The surface this antibody covered was a patchwork of loops and strands, rich in acidic side chains, with an exposed tryptophan among them. It belonged to a domain from the bacterial dihydrolipoyllysine-residue acetyltransferase component of the pyruvate dehydrogenase complex.

Our target had this sequence: MKVEVLLPQWGMGMSEGTITSWLKKVGDRVQEDEPLAEIEAEKATQELESPAAGTLAEILVEEGQETKVRTVIAIIETD

Our starting antibody Fv was this: VH: DVQLQESGPGLVKPSQSLSLTCTVTGYSIIDGDKWNWIRQFPGNKLEWMGYISYSGSTSYNPSLKSRISITRDTSKNQFFLQLNSVTTEDTATYYCAILQGQFNYWGQGTLVTVSA VL: DIVLTQSPTIMSVSPGEKVTLTCSASSSIEKFGLYWYQQKPGSSPKVWIYSTSKLASGVPARFSGSGSGTSYSLTISSMEAEDAASYFCLQRSSRPYTFGGGTKLELK

A model of the two together, with the target as the first chain:
Amino acid sequence: MKVEVLLPQWGMGMSEGTITSWLKKVGDRVQEDEPLAEIEAEKATQELESPAAGTLAEILVEEGQETKVRTVIAIIETD
Amino acid sequence: DVQLQESGPGLVKPSQSLSLTCTVTGYSIIDGDKWNWIRQFPGNKLEWMGYISYSGSTSYNPSLKSRISITRDTSKNQFFLQLNSVTTEDTATYYCAILQGQFNYWGQGTLVTVSA
Amino acid sequence: DIVLTQSPTIMSVSPGEKVTLTCSASSSIEKFGLYWYQQKPGSSPKVWIYSTSKLASGVPARFSGSGSGTSYSLTISSMEAEDAASYFCLQRSSRPYTFGGGTKLELK
């Protein structure tokens, strides 16, 4: 089963965020709540946590790209 | 400038239900995260009670599972705690909170006293 | 449930001393889920260290965190008066999430 990872809207004024680093790579096992990426939005850095346990199957947005909120940025394949 | 604020009655009689509201400003509760209830007893022990996620799914501490319900009203950007059949052992300060890394915000806390 | 044990319950230290607070888990926990909170009287807990070793925004560089498996610590390289508070560890890598009993750090 595939679970989409979205860039969340962390504030009412947030329309975009930038992935400053991926903390996992394609093929890695991840747990629910495990950090996947660091996101810079406005003046703060936030950790994006995995919504599900499984394997990080795809990364759809690379580091340094400014991305709109609610864009699918990765895919988790659950067992 | 995300803020969480607890509200509800400060005094509840034994065997009744405890009901609290968390009002969230600066962030929409359907946009992400898990929205937790945590209590702190006299003597300062902390207990995680449960959460409702941004998708509406819930997870409860098994110690409370038969008594606890966490719900939300997305149109008001609020989530709620109901704890049934309270005893004096449920006297605590109740917090609503987000616990995700440094996106970590706690309300001011509200004392609920359970007393005959 | 994973039980987190913090000892001692109260620790008194002089200004400038190195402080080490410990958090022991009843079974192995993931480093990404080990958090430390600071709480001062009359206030809600504030995240201090997350994911074992990452300092929350605004936390002085004299603080550090480390650990793995069942043994975790928070260190203050040189105690300052403003560091007097209660410190709680939390694990959120396994449900239910559980807190340690806390260590009250006092200035001598």

Every structure and outcome here came from a computational model, so take them as plausible but untested predictions. Antibody residues are marked heavy or light and numbered sequentially along each chain. Each variant was built on the baseline, the best design up to that point.

## Variant 1: heavy Y27F

We begin in CDR-H1, where heavy Y27 rested against the target's Q9 and W10. Once Y27F was adopted, the antibody was predicted to bind more tightly, and this became the baseline. Phenylalanine kept the same partners, suggesting that the ring was enough to hold them. Nearby, heavy K34 settled against the target's D33, while heavy D33 came close to that like charge. The contacts gave no clear reason for the gain.

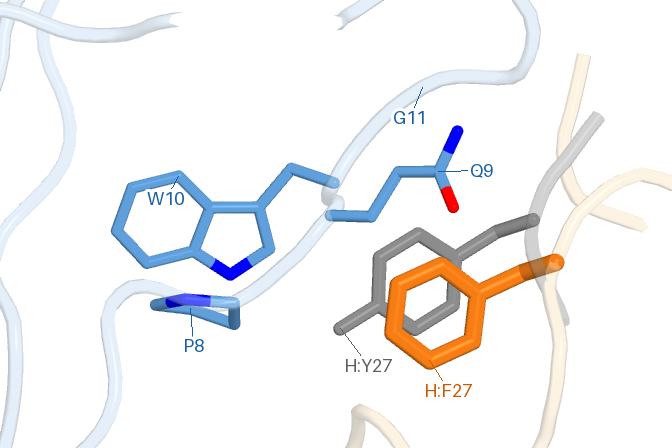
Heavy Y27F, with the old side chain in gray, the new one in orange, and the target's P8, Q9, W10 and G11 in blue. These views use one predicted model apiece and draw its polar contacts as dashes; the text goes by what most predictions agree on, which may be fewer bonds.

## Variant 2: light R95M

Light R95, in CDR-L3, formed a salt bridge with the target's E32. Relative to the baseline, R95M weakened the predicted interaction. Methionine found no lasting partner, and new hydrogen bonds from CDR-H3 to the target's backbone did not compensate. An uncharged chain presumably had little to offer a carboxylate.

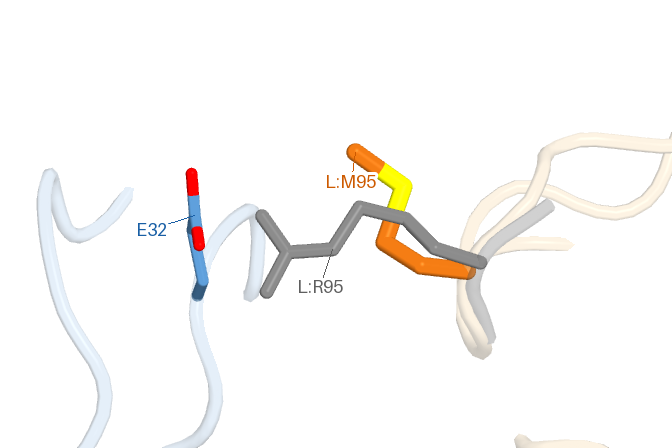
Light R95M beside the target's E32.

## Variant 3: light E30S

In CDR-L1, light E30 lay against the target's Q31 and hydrogen-bonded to it. With E30S, computed affinity went down. Serine preserved the hydrogen bond but lost the packing, so glutamate's length probably mattered too.

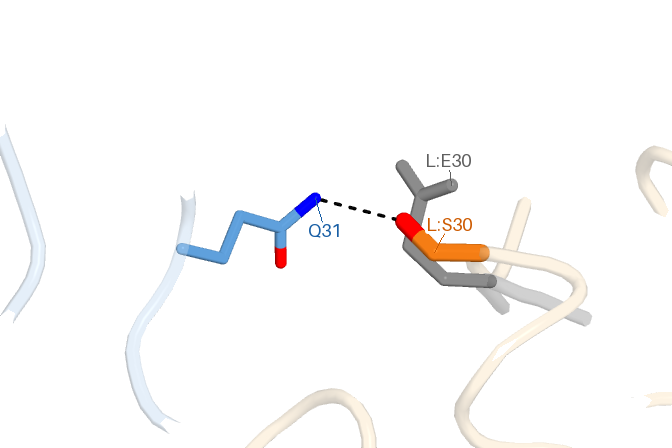
Light E30S beside the target's Q31.

## Variant 4: heavy Q100R/light R92K

Heavy Q100, in CDR-H3, leaned on the target's E49. Light R92, in CDR-L3, bridged the target's D33 and E49 and also pressed against that aspartate. Swapped into the baseline, the pair impaired predicted binding. Heavy R100 added contact with the target's W10 and a hydrogen bond to the E47 backbone, but light K92 held only E49. Losing the aspartate may have outweighed those additions, though the two effects were not separated.

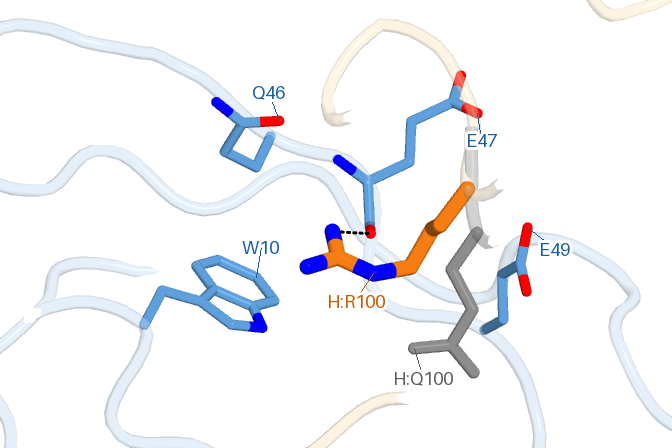
Heavy Q100R among the target's W10, Q46, E47 and E49.

## Variant 5: light S51A

Light S51, in CDR-L2, only grazed the target's E47. With S51A in place, the antibody was expected to bind more loosely. Alanine made no consistent contact. Perhaps even a marginal hydroxyl was useful beside that carboxylate.

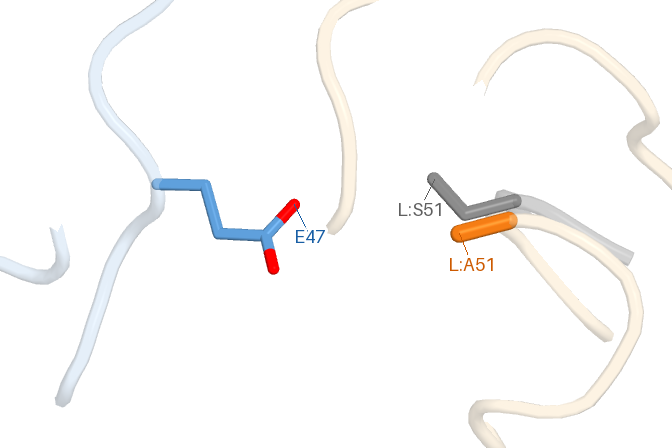
Light S51A near the target's E47.

## Variant 6: heavy Y51E/Q100L

Heavy Y51, in CDR-H2, brushed the target's E32, and heavy Q100 again lay against E49. Compared with the baseline, Y51E/Q100L made the modelled interaction weaker. Heavy L100 touched the target's W10 and E49, and its backbone hydrogen-bonded to Q46, but heavy E51 found no partner. An extra negative charge near the target's E32 was a plausible cost, although either substitution could have contributed.

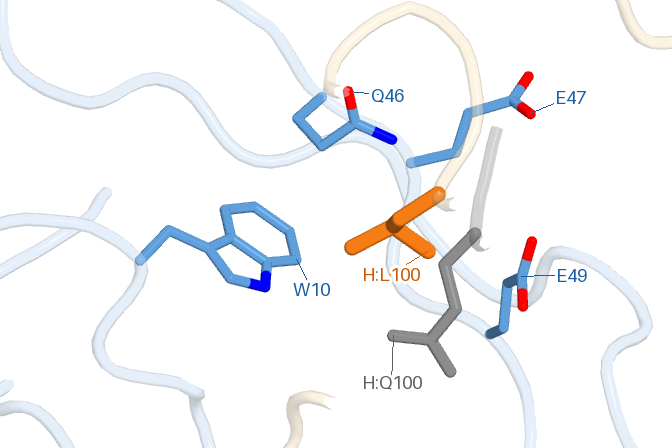
Heavy Q100L among the target's W10, Q46, E47 and E49.

## Variant 7: light E30S/R92K

Next, two familiar substitutions came together, replacing the glutamate that held the target's Q31 and the arginine that spanned its D33 and E49. Predicted affinity fell, and the antibody shifted on the surface. Light S30 now just skimmed the target's P35, light K92 kept only E49, and heavy K34 lost its salt bridge to E32. CDR-H1 gained contacts with the target's Q9, G11 and M12, apparently too little to repay the losses along the acidic loop.

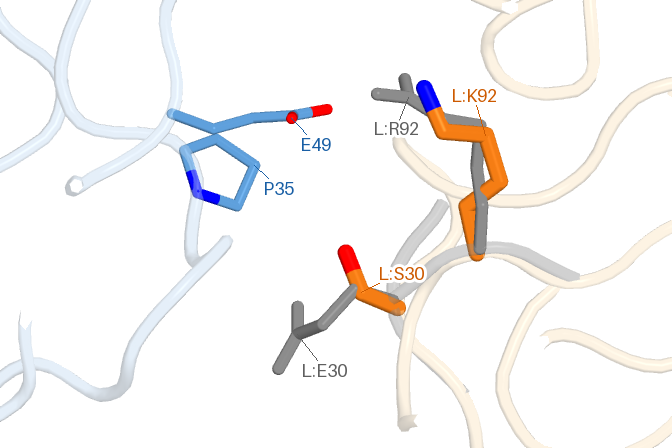
Light R92K and E30S with the target's P35 and E49, the old binder laid onto the new pose.

## Variant 8: light F32N/Y97H

Light F32, in CDR-L1, lay across the target's Q31, D33, E34 and P35, while light Y97, in CDR-L3, hydrogen-bonded to the same aspartate. Introducing F32N/Y97H severely impaired predicted binding, and the model could no longer place the antibody reliably. Removing a broad aromatic face was a likely cause, but I cannot divide the blame.

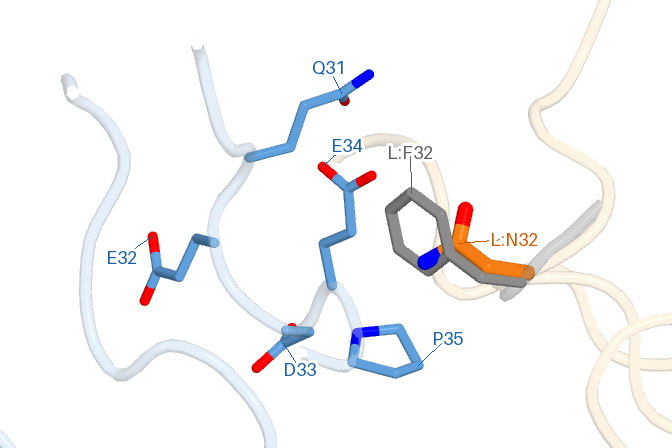
Light F32N with the target's Q31 through P35, the variant laid onto the earlier design's pose.

## Variant 9: heavy K34H/Q100D

Heavy K34, in CDR-H1, nestled against the target's E32 and D33 and formed salt bridges with both, while heavy Q100 touched E49. Once K34H/Q100D was introduced, the antibody was predicted to bind far more loosely, with no dependable pose. Histidine is mostly neutral and aspartate negative, so together they probably spoiled the charge match with this acidic surface.

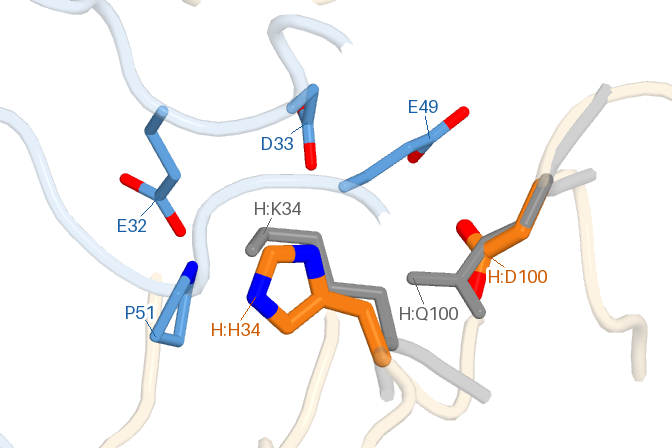
Heavy K34H and Q100D with the target's E32, D33, E49 and P51.

## Variant 10: light F32Y

We return to light F32 and its seat on the target's Q31, D33, E34 and P35. Relative to the baseline, F32Y weakened the computed interaction. Tyrosine kept the last three partners but lost Q31, and light E30 lost hold of that glutamine too. The added hydroxyl may have disturbed a close fit.

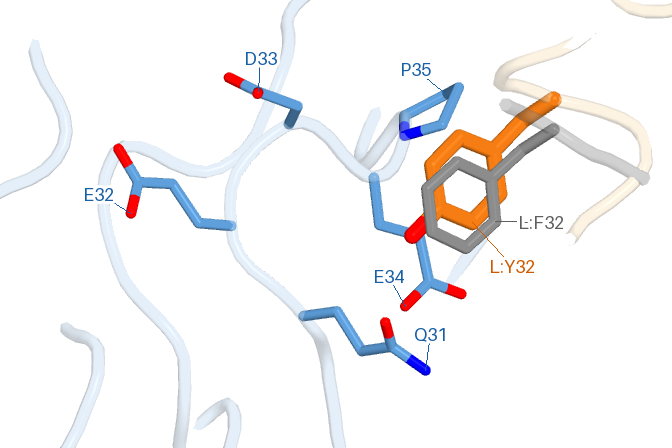
Light F32Y against the target's Q31 through P35.

## Variant 11: light Y97W

Light Y97 supplied a hydrogen bond to the target's D33. With Y97W, expected affinity dropped. Tryptophan made no stable contact with the target, although heavy Q100 picked up a hydrogen bond to E49. In this setting, losing the tyrosine's bond was the simplest explanation.

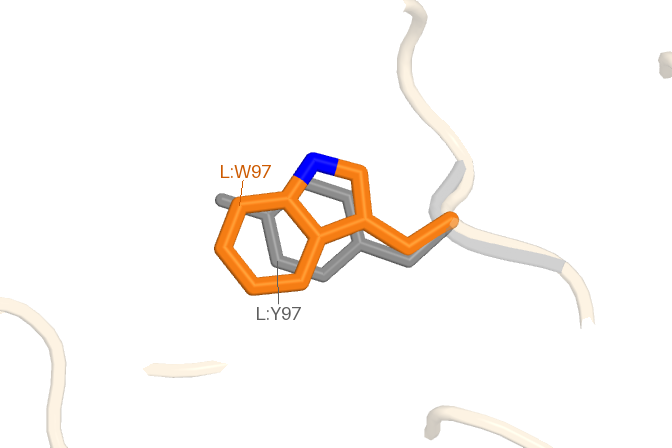
Light Y97W, the old binder laid onto the new pose, with no target residue close enough to be drawn.

## Variant 12: heavy Q100R/light Y97W

This pair replaced the glutamine resting on the target's E49 and the tyrosine bonded to its D33. Swapped into the baseline, it boosted predicted binding, and both substitutions were carried forward. Heavy R100 lay against the target's W10 and E49 and hydrogen-bonded to the E47 backbone, while light W97 merely grazed D33.

Since Y97W alone had lost ground, arginine made the difference here, probably by combining reach, hydrogen bonding and a suitable charge. It had made the same contacts in variant 4, but this time light R92 was intact. Q100R was never tried alone, so whether the tryptophan helped it remained open.

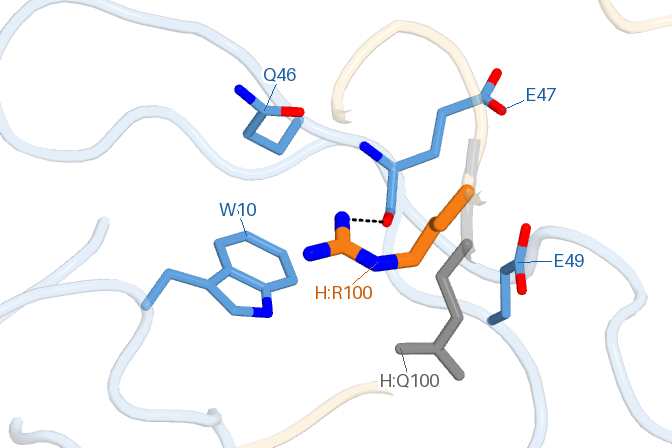
Heavy Q100R with the target's W10, Q46, E47 and E49.

## Variant 13: light E30Y/S51V

On this baseline, light E30 still held the target's Q31, and light S51 lightly touched P35 and E47. With E30Y/S51V adopted, the antibody was expected to bind much more loosely, and its placement became uncertain. A bulky ring and a branched, nonpolar side chain may both have suited these polar sites poorly.

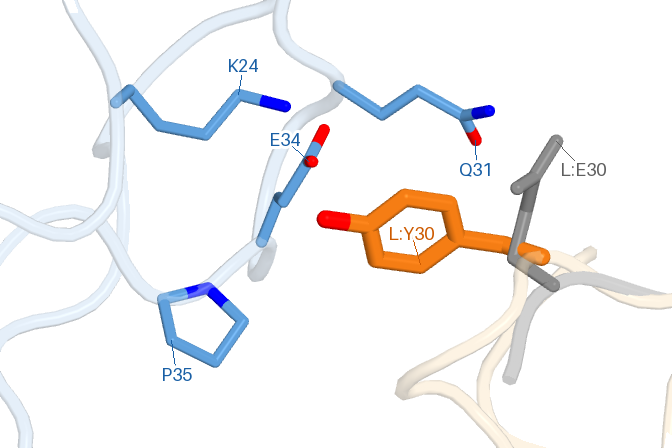
Light E30Y with the target's K24, Q31, E34 and P35, the variant laid onto the earlier design's pose.

## Variant 14: heavy D31H/D33V

Back in CDR-H1, heavy D31 touched the target's Q9 and formed a salt bridge with R70, while heavy D33 brushed W10. Against the baseline, D31H/D33V made the predicted interaction far weaker. Histidine kept Q9 but lost the salt bridge, and valine had no regular contact. The target's R70 probably needed an acidic partner, though the valine may also have hurt.

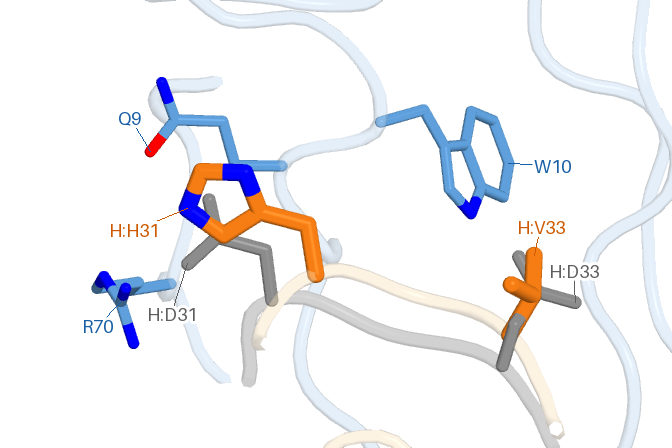
Heavy D31H and D33V near the target's Q9, W10 and R70.

## Variant 15: heavy F27Y

Heavy F27 by now touched only the target's W10. With F27Y, which reversed our first substitution, computed affinity rose sharply, and this became the baseline. Tyrosine reached both Q9 and W10, heavy G26 formed a backbone-to-backbone hydrogen bond with the target's M12, and heavy F103 packed against W10.

Notice that opposite substitutions each won in their own setting. I infer that the better ring depended on the rest of the interface, which now included heavy R100 against the same tryptophan.

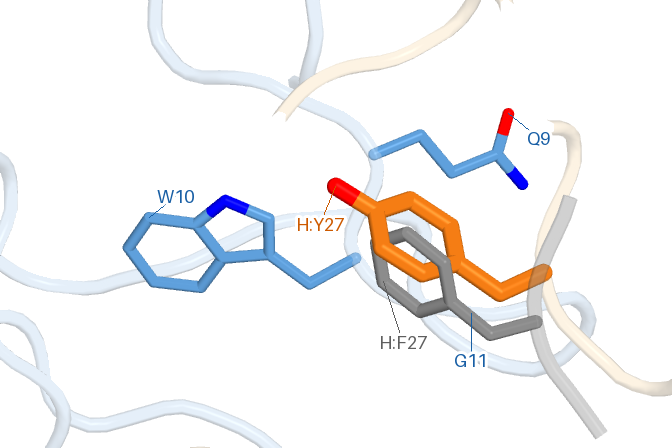
Heavy F27Y beside the target's Q9, W10 and G11.

## Variant 16: heavy Q102R

Heavy Q102, in CDR-H3, hydrogen-bonded to the backbone of the target's T45. Placed in the baseline, Q102R impaired modelled binding. Arginine kept that bond, and heavy R100 gained one to the target's Q46, but heavy G26 lost M12 and heavy F103 lost W10 and its backbone bond to Q46. The larger side chain may have unsettled the surrounding fit.

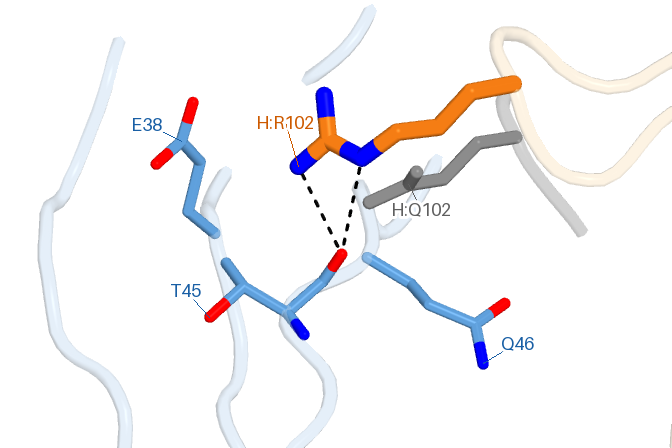
Heavy Q102R near the target's E38, T45 and Q46.

## Variant 17: light R95K

Light R95 was still paired with the target's E32. Once R95K was made, the antibody was predicted to bind far more loosely. Lysine retained the salt bridge, yet heavy G26 lost the target's M12 and heavy F103 lost W10. The local contacts did not explain so large a drop, but charge alone was apparently insufficient.

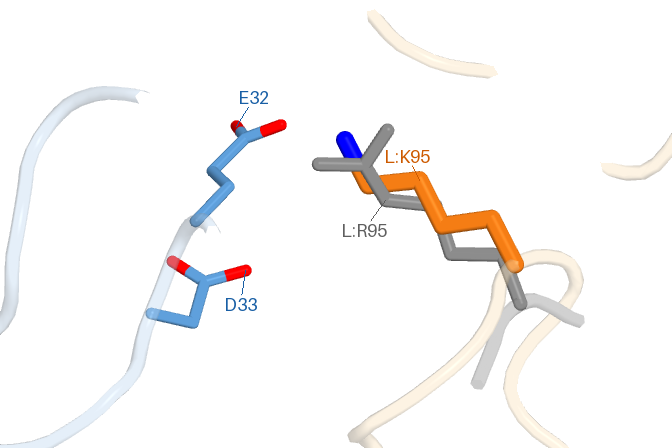
Light R95K beside the target's E32 and D33.

## Variant 18: heavy D33S/light R92G

Heavy D33 skimmed the target's W10, and light R92 formed a salt bridge with E49. Relative to the baseline, D33S/R92G greatly weakened the predicted interaction, leaving no trustworthy pose. Glycine removed a charged anchor and may have loosened CDR-L3, although the serine's share was unknown.

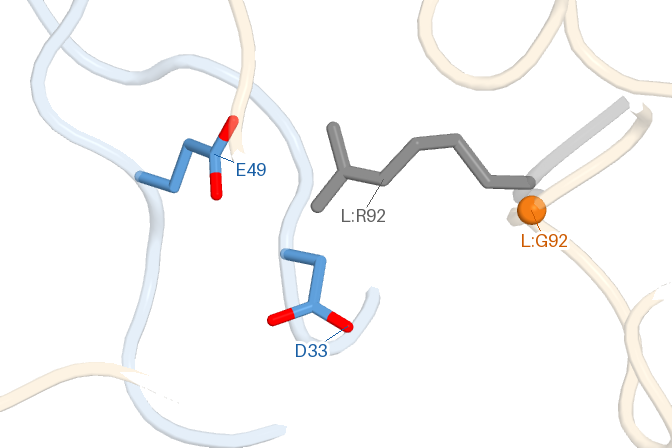
Light R92G with the target's D33 and E49.

## What this target wanted

The best design was variant 15, predicted to bind far better than the start, with a confidently modelled interface. Because heavy position 27 had returned to tyrosine, it differed only by heavy Q100R/light Y97W.

Here is its sequence: VH: DVQLQESGPGLVKPSQSLSLTCTVTGYSIIDGDKWNWIRQFPGNKLEWMGYISYSGSTSYNPSLKSRISITRDTSKNQFFLQLNSVTTEDTATYYCAILRGQFNYWGQGTLVTVSA VL: DIVLTQSPTIMSVSPGEKVTLTCSASSSIEKFGLYWYQQKPGSSPKVWIYSTSKLASGVPARFSGSGSGTSYSLTISSMEAEDAASYFCLQRSSRPWTFGGGTKLELK

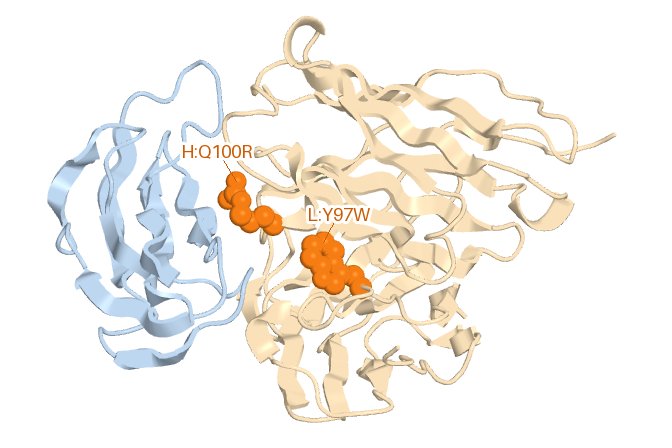
The whole final complex, with the target in pale blue, the binder in pale orange, and side chains that differ from the start as orange spheres.

First, the predictions favored positive charges facing the target's acids: heavy K34 for E32 and D33, light R95 for E32, light R92 for E49, and light K54 for E38 and E47. Heavy D31 supplied the opposite charge for the target's R70.

Second, they favored a cluster around the target's W10, made of heavy Y27, F103 and R100, with the arginine also reaching E49 and the E47 backbone. That arginine succeeded alongside light W97, and tyrosine beat phenylalanine at heavy 27 only on that background. Light F32 provided an aromatic face for the loop from the target's Q31 to P35.

Third, they favored keeping well-fitted polar side chains: light E30 for the target's Q31, light S51 for E47, and heavy Q102 for the T45 backbone.

They argued against stripping away paired charges or adding acids beside the target's own, though much of that evidence came from double substitutions. They also warned against trusting conservative swaps, since lysine at light 95 and tyrosine at light 32 both lowered predicted binding while keeping most or all of their own contacts.